Side-chain changes in a nanobody modelled against Enhancer of rudimentary homolog

The binder covers a surface of β-strands and adjoining loops on Enhancer of rudimentary homolog, a protein here taken from a flowering plant. Aliphatic and aromatic side chains lie across the strands, with polar and charged groups around them. All structures and binding outcomes below are in silico predictions, and none is a measurement.

Target sequence: MTRRNPSPPSPSLPHFSSSSLKVSATNDSLSSSLNMANRHTIILMQTSQNRSTRTFMDYDSISQAMDGICGLYERKLKDLNPANQNITYDIADLYNFIDGLADMSALVYEHSIQAYLPYDRQWIKQRTLQHLRRMAH

Starting nanobody (VHH) sequence: DVQLQASGGGSVQAGGSLRLSCVASQNNIGNFAFGWYRQVPGSQRERVALIYREFKFYAGSVEGRFTISRDNAKNSIYLQMNNLKPEDSAVYYCRASHGSAYWGQGTQVTVSS

Modelled complex:
């Protein structure tokens, strides 16, 4: 009988409507160049099983890319509920949207190696959660 | 800053081919991401193709007909456009990214039916 590995702890789902948190972003005492703050982010996606839905989008930062991804979902919600002026959703709804895309990945510029690194859908999901937590405060 | 010079546009009939070129002013472009975009007057700029190192990605509307490629020794990026359709008519722009983004001037492609 193989030894059973313990399950990892489940993360708590955050609440979008509640504040919290910290704005921890320390401001930047920028070194004179802002290049260290901007990590150019390219999102690659195919929104349905039809390959004609393949596209890519560029953003100046990870934060802007995550805002763009959340905005895609919010636009879908507005299109489905045009009479509702107050859309709301939780992280599970956003994750279901992201998981429903046929393909999704990212290339993110890393200043320390002066090159782009690839990231998968799971990384994107985690970063959208981080983004929404910052906005809930 | 990187300067980009795009060329190779022109007029062709539907079904024809064109090859666009984009020359970058900076050497050592191996870690740059490059893309081709196109724009019809009155519309948003549309993504066409992306190349980063050996990775290539195409918008679904051009996949199978267009091929992006690069020649690092010539600081050049190419878009081979085959089986052109009237809806491919646009101004085509190349873009380079390496932390910051840089745009070339456009080159007009016109495909007549």

Residues are numbered sequentially along each chain, without an antibody numbering scheme. Each variant is built on and compared with the parent sequence, meaning the best design up to that point.

The binder bearing Ala33→Pro in CDR1 is predicted to engage the target less tightly than the parent sequence does. Alanine rests against target Tyr116, and proline keeps this contact while also reaching target Ile42. The binder shifts, however, and its Asn31, Tyr37 and Phe55 lose their packing on target Ala115, Phe56 and Leu44, respectively. The rigid ring may gain its local contact at the expense of the wider fit.

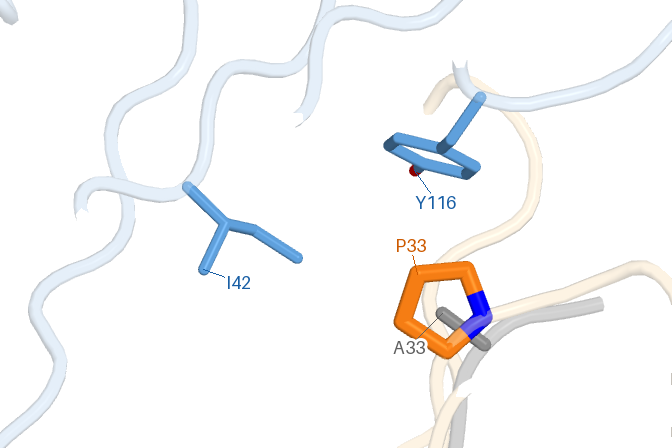
Ala33→Pro beside target Ile42 and Tyr116, with the old side chain in gray, the new one in orange and target residues in blue. The close-ups each come from a single predicted structure, whose polar contacts are dashed; a bond that most other predictions lack is treated as absent in the text.

In the presence of Tyr52→Ile in CDR2, predicted binding is diminished. Tyrosine packs against target Leu107 and Tyr116 and forms a hydrogen bond to the Tyr116 backbone. Isoleucine, shorter and without a hydroxyl, retains only the packing on Tyr116. Contacts elsewhere are both gained and lost, but the missing reach and hydrogen bond are a plausible cause.

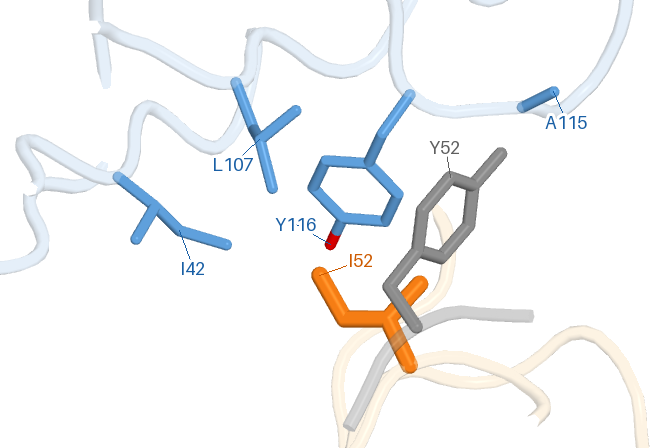
Tyr52→Ile with target Ile42, Leu107, Ala115 and Tyr116.

In the Asn31→Gln variant, the modelled interaction is weakened. This CDR1 asparagine lies against target Ala115, whereas glutamine only grazes Gln114, Ala115 and Tyr116. The amide is conserved, so the extra methylene probably spoils a close fit.

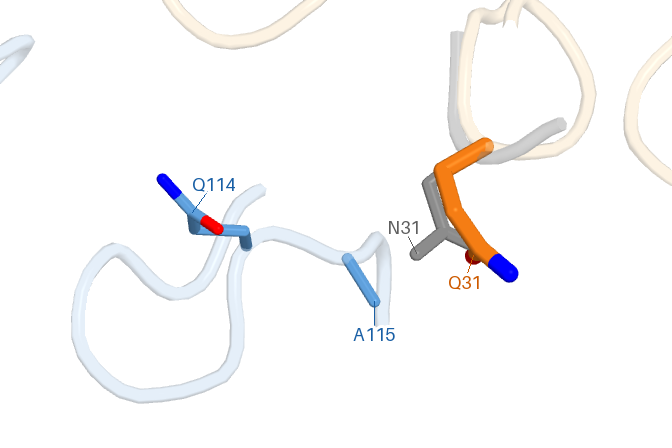
Asn31→Gln next to target Gln114 and Ala115.

With Phe57→Lys in CDR2, computed affinity falls far below that of the parent sequence. Phenylalanine covers target Leu44, Arg54, Thr55 and Phe56. The lysine variant cannot be placed on the target with confidence, so its contacts are unknown. A positive charge is likely unwelcome on a largely hydrophobic patch bordered by an arginine.

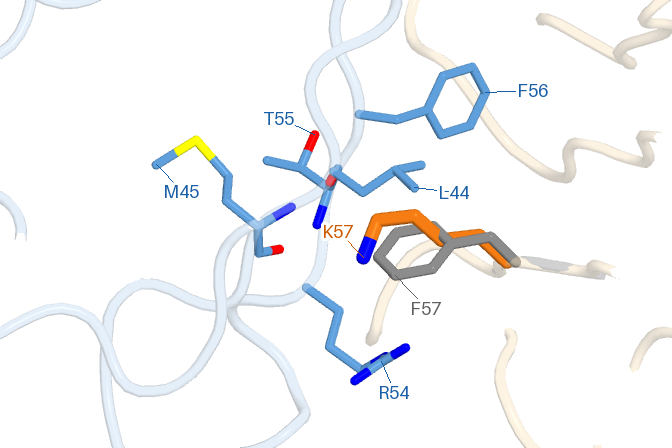
Phe57→Lys, with the variant laid onto the earlier pose, near target Leu44, Arg54, Thr55 and Phe56.

The next mutation is Glu54→Asp in CDR2, and the result is a tighter predicted binder. Neither acidic side chain makes a lasting contact with the target, and binder Tyr37 loses its packing on target Phe56, so the contacts do not explain the gain. Asp54 is carried forward.

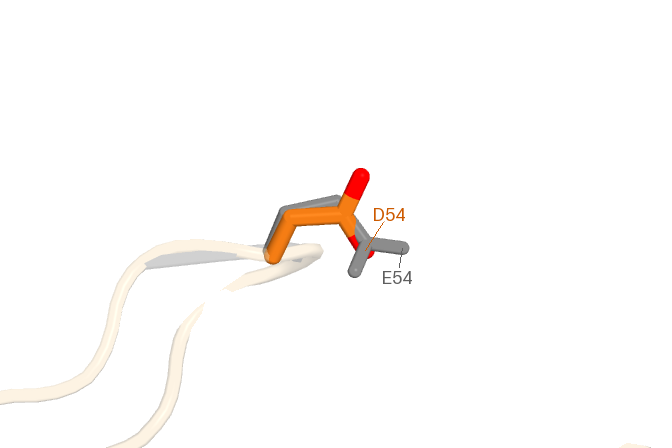
Glu54→Asp, with the old binder laid onto the new pose and no target residue close enough to be drawn.

The binder bearing Phe57→Leu is expected to engage the target more tightly than the parent sequence does. In this parent, the phenylalanine only brushes target Thr55 and Phe56, while leucine packs against both and against Leu44. The pose adjusts, binder Tyr37 returns to target Phe56, and binder His98 gains a backbone hydrogen bond to target Tyr116. A smaller side chain that is still hydrophobic seems to seat better here. Leu57 joins the parent sequence.

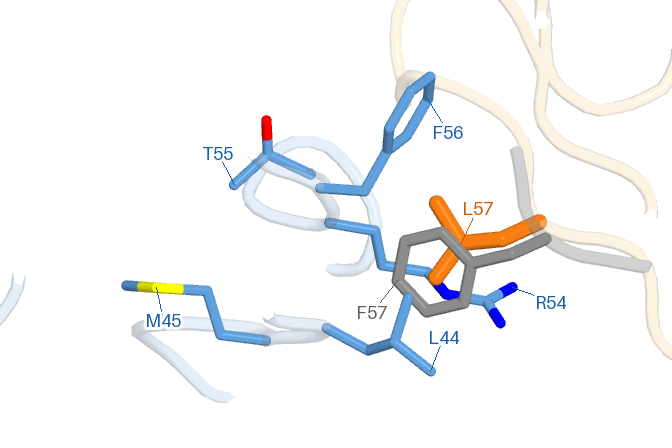
Phe57→Leu among target Leu44, Arg54, Thr55 and Phe56.

In the presence of Phe55→Arg and Leu57→Phe, both in CDR2, modelled binding is reduced. Arginine makes only glancing contact with target Leu44 and Leu107, where Phe55 packs on Leu44. The restored Phe57 reaches target Leu44 and Phe56 but no longer packs on Thr55. The binder moves, and the Tyr37 and His98 contacts gained with Leu57 disappear. Undoing that mutation may contribute, but the two effects cannot be separated.

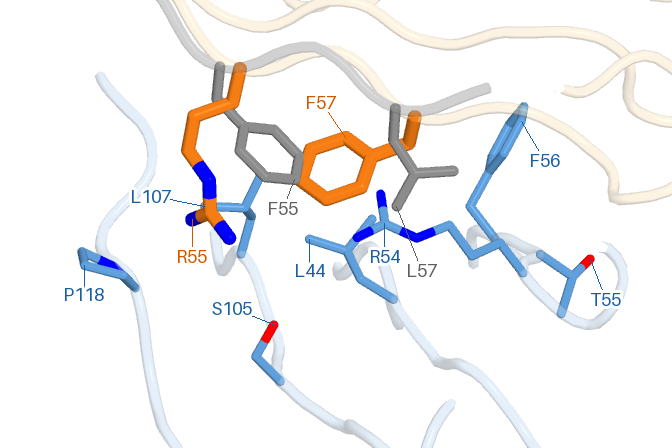
Phe55→Arg and Leu57→Phe with target Leu44, Thr55, Phe56 and Leu107.

In the Phe55→Leu variant, the predicted interaction is weakened. Leucine scarcely meets target Leu44 or Leu107, in place of the ring's packing on Leu44, and binder His98 loses its backbone hydrogen bond to target Tyr116. Leucine may simply be too short to span this gap.

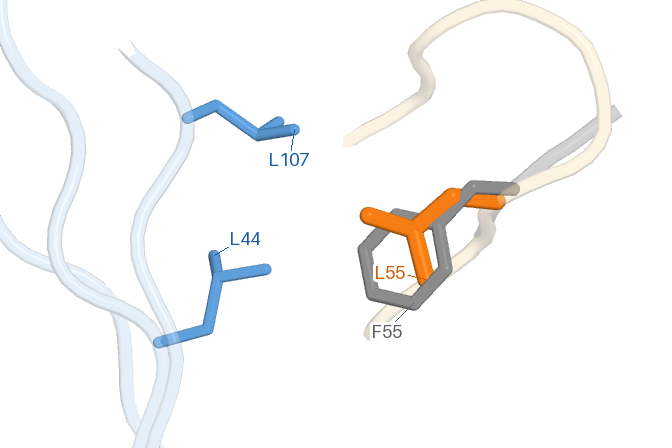
Phe55→Leu facing target Leu44 and Leu107.

With Ala101→Ser in CDR3, computed affinity drops sharply. Alanine lightly touches target His40 and Asp58, and serine holds no consistent contact. The binder repositions, gaining contacts that include a salt bridge from its Arg95 to target Asp60, but losing packing on target Leu44, Phe56 and Ala115. The added hydroxyl may disturb how the loop sits, although the local contacts hardly account for so large an effect.

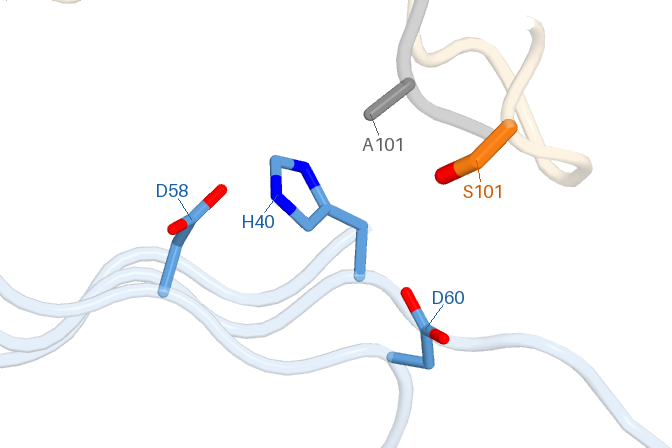
Ala101→Ser near target His40, Asp58 and Asp60.

The next variant pairs Asn31→Leu with Tyr52→Val and is a looser predicted binder than the parent sequence. Leu31 gives up the contact with target Ala115. Valine packs on target Ile42, Leu107 and Tyr116 in a shifted pose, but cannot make the tyrosine's hydrogen bond to the Tyr116 backbone. Both losses echo the earlier single mutations at these positions, and neither can be assigned the outcome alone.

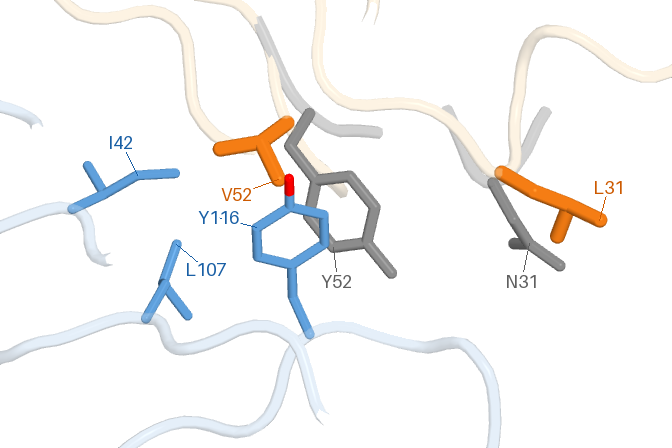
Asn31→Leu and Tyr52→Val, with the old binder laid onto the new pose, alongside target Ile42, Leu107 and Tyr116.

The binder bearing Phe32→Tyr in CDR1 and Phe55→Arg is predicted to engage the target more tightly than the parent sequence does. Position 32 has no stable target contact with either ring. Position 55 moves from target Leu44 to Leu107, presumably using arginine's long aliphatic stem. In the new pose, binder Ala33 packs on target Tyr116, Tyr37 trades target Phe56 for Asp58, and Arg95 forms a salt bridge with target Asp60. Binder Tyr52 and Leu57 lose their packing on target Leu107 and Thr55, respectively. Since Arg55 also occurs in a variant that fares worse, the gain can be credited only to the pair. Both mutations are carried forward.

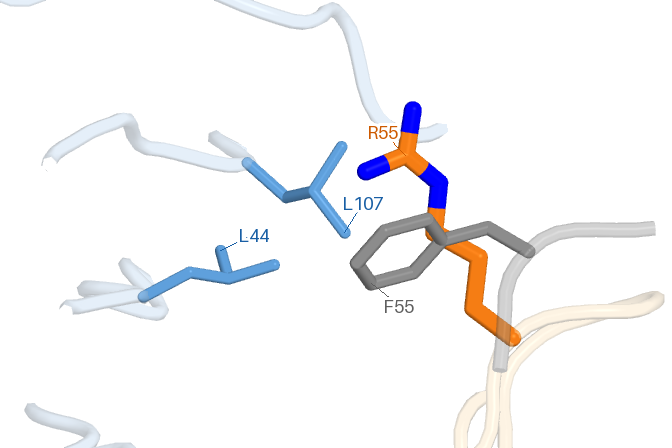
Phe55→Arg with target Leu44 and Leu107.

In the presence of Ser100→Asn in CDR3, predicted binding is essentially unaffected. Neither small polar residue keeps a contact with the target, which may explain the tolerance. The parent sequence retains serine.

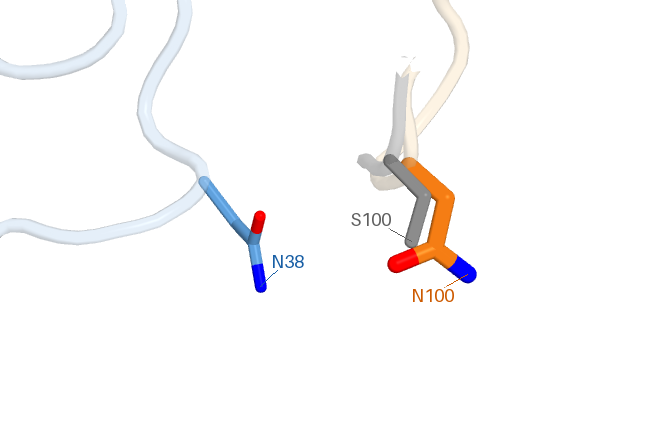
Ser100→Asn near target Asn38.

In the Leu50→Met variant, the modelled interaction is greatly weakened. This CDR2 leucine packs against both Ile42 and Phe56 of the target, and methionine keeps only Phe56. As the binder shifts, its Tyr37 loses packing on target Asp58, and its Arg47 loses a hydrogen bond to the target Phe56 backbone. Leucine's branched shape appears to matter beyond its hydrophobicity.

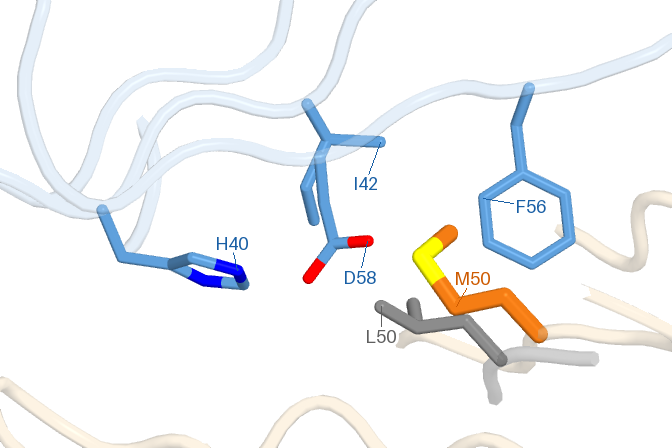
Leu50→Met among target His40, Ile42, Phe56 and Asp58.

With Ala59→Gln in CDR2 and His98→Arg in CDR3, computed affinity is much lower than that of the parent sequence. Position 59 remains marginal, skimming target Thr55 and Phe56 and now also Arg54. Histidine packs on target Gln114 and hydrogen bonds to its backbone, whereas arginine lies against target Tyr109 instead. Binder Ser97 gains hydrogen bonds to target His40 and Tyr116. Losing the hold on Gln114 may be costly, but either mutation could be responsible.

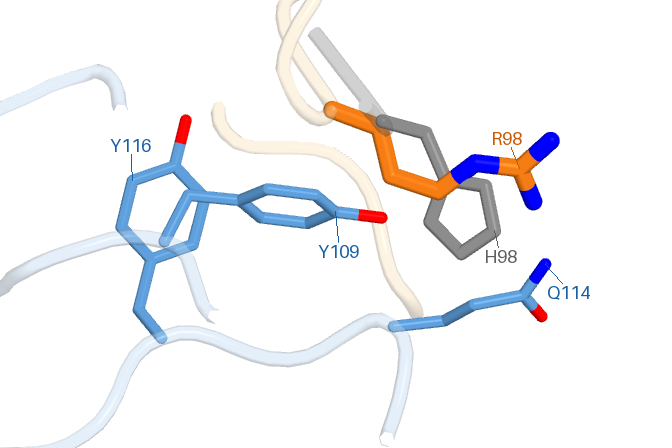
His98→Arg with target Tyr109, Gln114 and Tyr116.

The next mutation is Ala59→Asn, which yields a far looser predicted binder. Asparagine just reaches target Arg54 and Thr55, where alanine skims Thr55 and Phe56. Binder Gly60 gains a backbone hydrogen bond to target Arg54, so the contacts offer little explanation. Both variants with an amide at position 59 fare poorly, suggesting a preference for a small side chain.

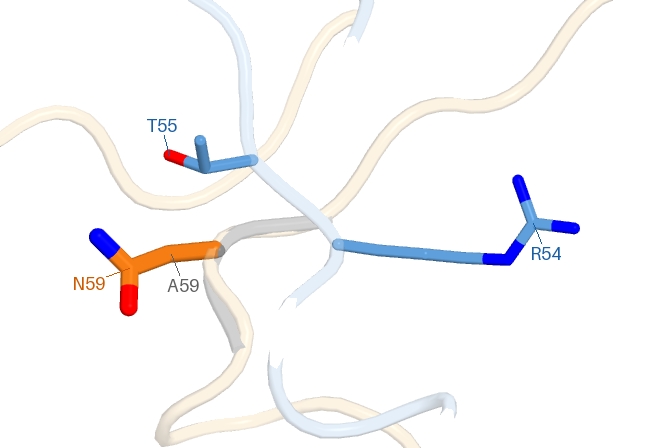
Ala59→Asn, with the old binder laid onto the new pose, beside target Arg54 and Thr55.

The best design overall carries Phe32→Tyr, Glu54→Asp, Phe55→Arg and Phe57→Leu. It is predicted to bind far better than the starting nanobody, and its interface is modelled with confidence.

Final sequence: DVQLQASGGGSVQAGGSLRLSCVASQNNIGNYAFGWYRQVPGSQRERVALIYRDRKLYAGSVEGRFTISRDNAKNSIYLQMNNLKPEDSAVYYCRASHGSAYWGQGTQVTVSS

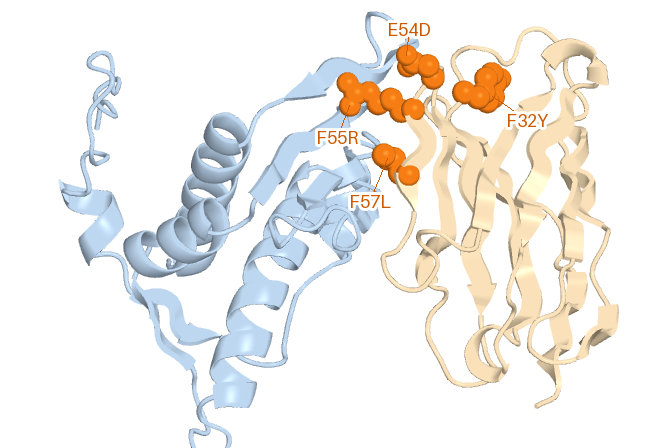
The final complex, with the target in pale blue, the binder in pale orange and side chains that differ from the start as orange spheres.

For this target, the predictions favor branched hydrophobic side chains over the strands, with binder Leu50 on target Ile42 and Phe56, and Leu57 on target Leu44 and Phe56. They also favor residues that both pack and hydrogen bond to the target backbone, namely Tyr52 at target Tyr116 and His98 at target Gln114. Binder Arg55, accepted together with Tyr32, reaches target Leu107, and Asp54 is preferred without direct contact. Binder Arg95 pairs with target Asp58 and Asp60, while framework Tyr37 and Arg47 hydrogen bond to target Asp58 and the Thr55–Phe56 segment, respectively, although no variant tests these three positions.

The predictions favor keeping alanine at binder positions 33, 59 and 101 and asparagine at 31. They argue against lysine at 57, methionine at 50, leucine at 55 and short aliphatic replacements for Tyr52, and against valuing a new local contact without checking what the rest of the interface loses.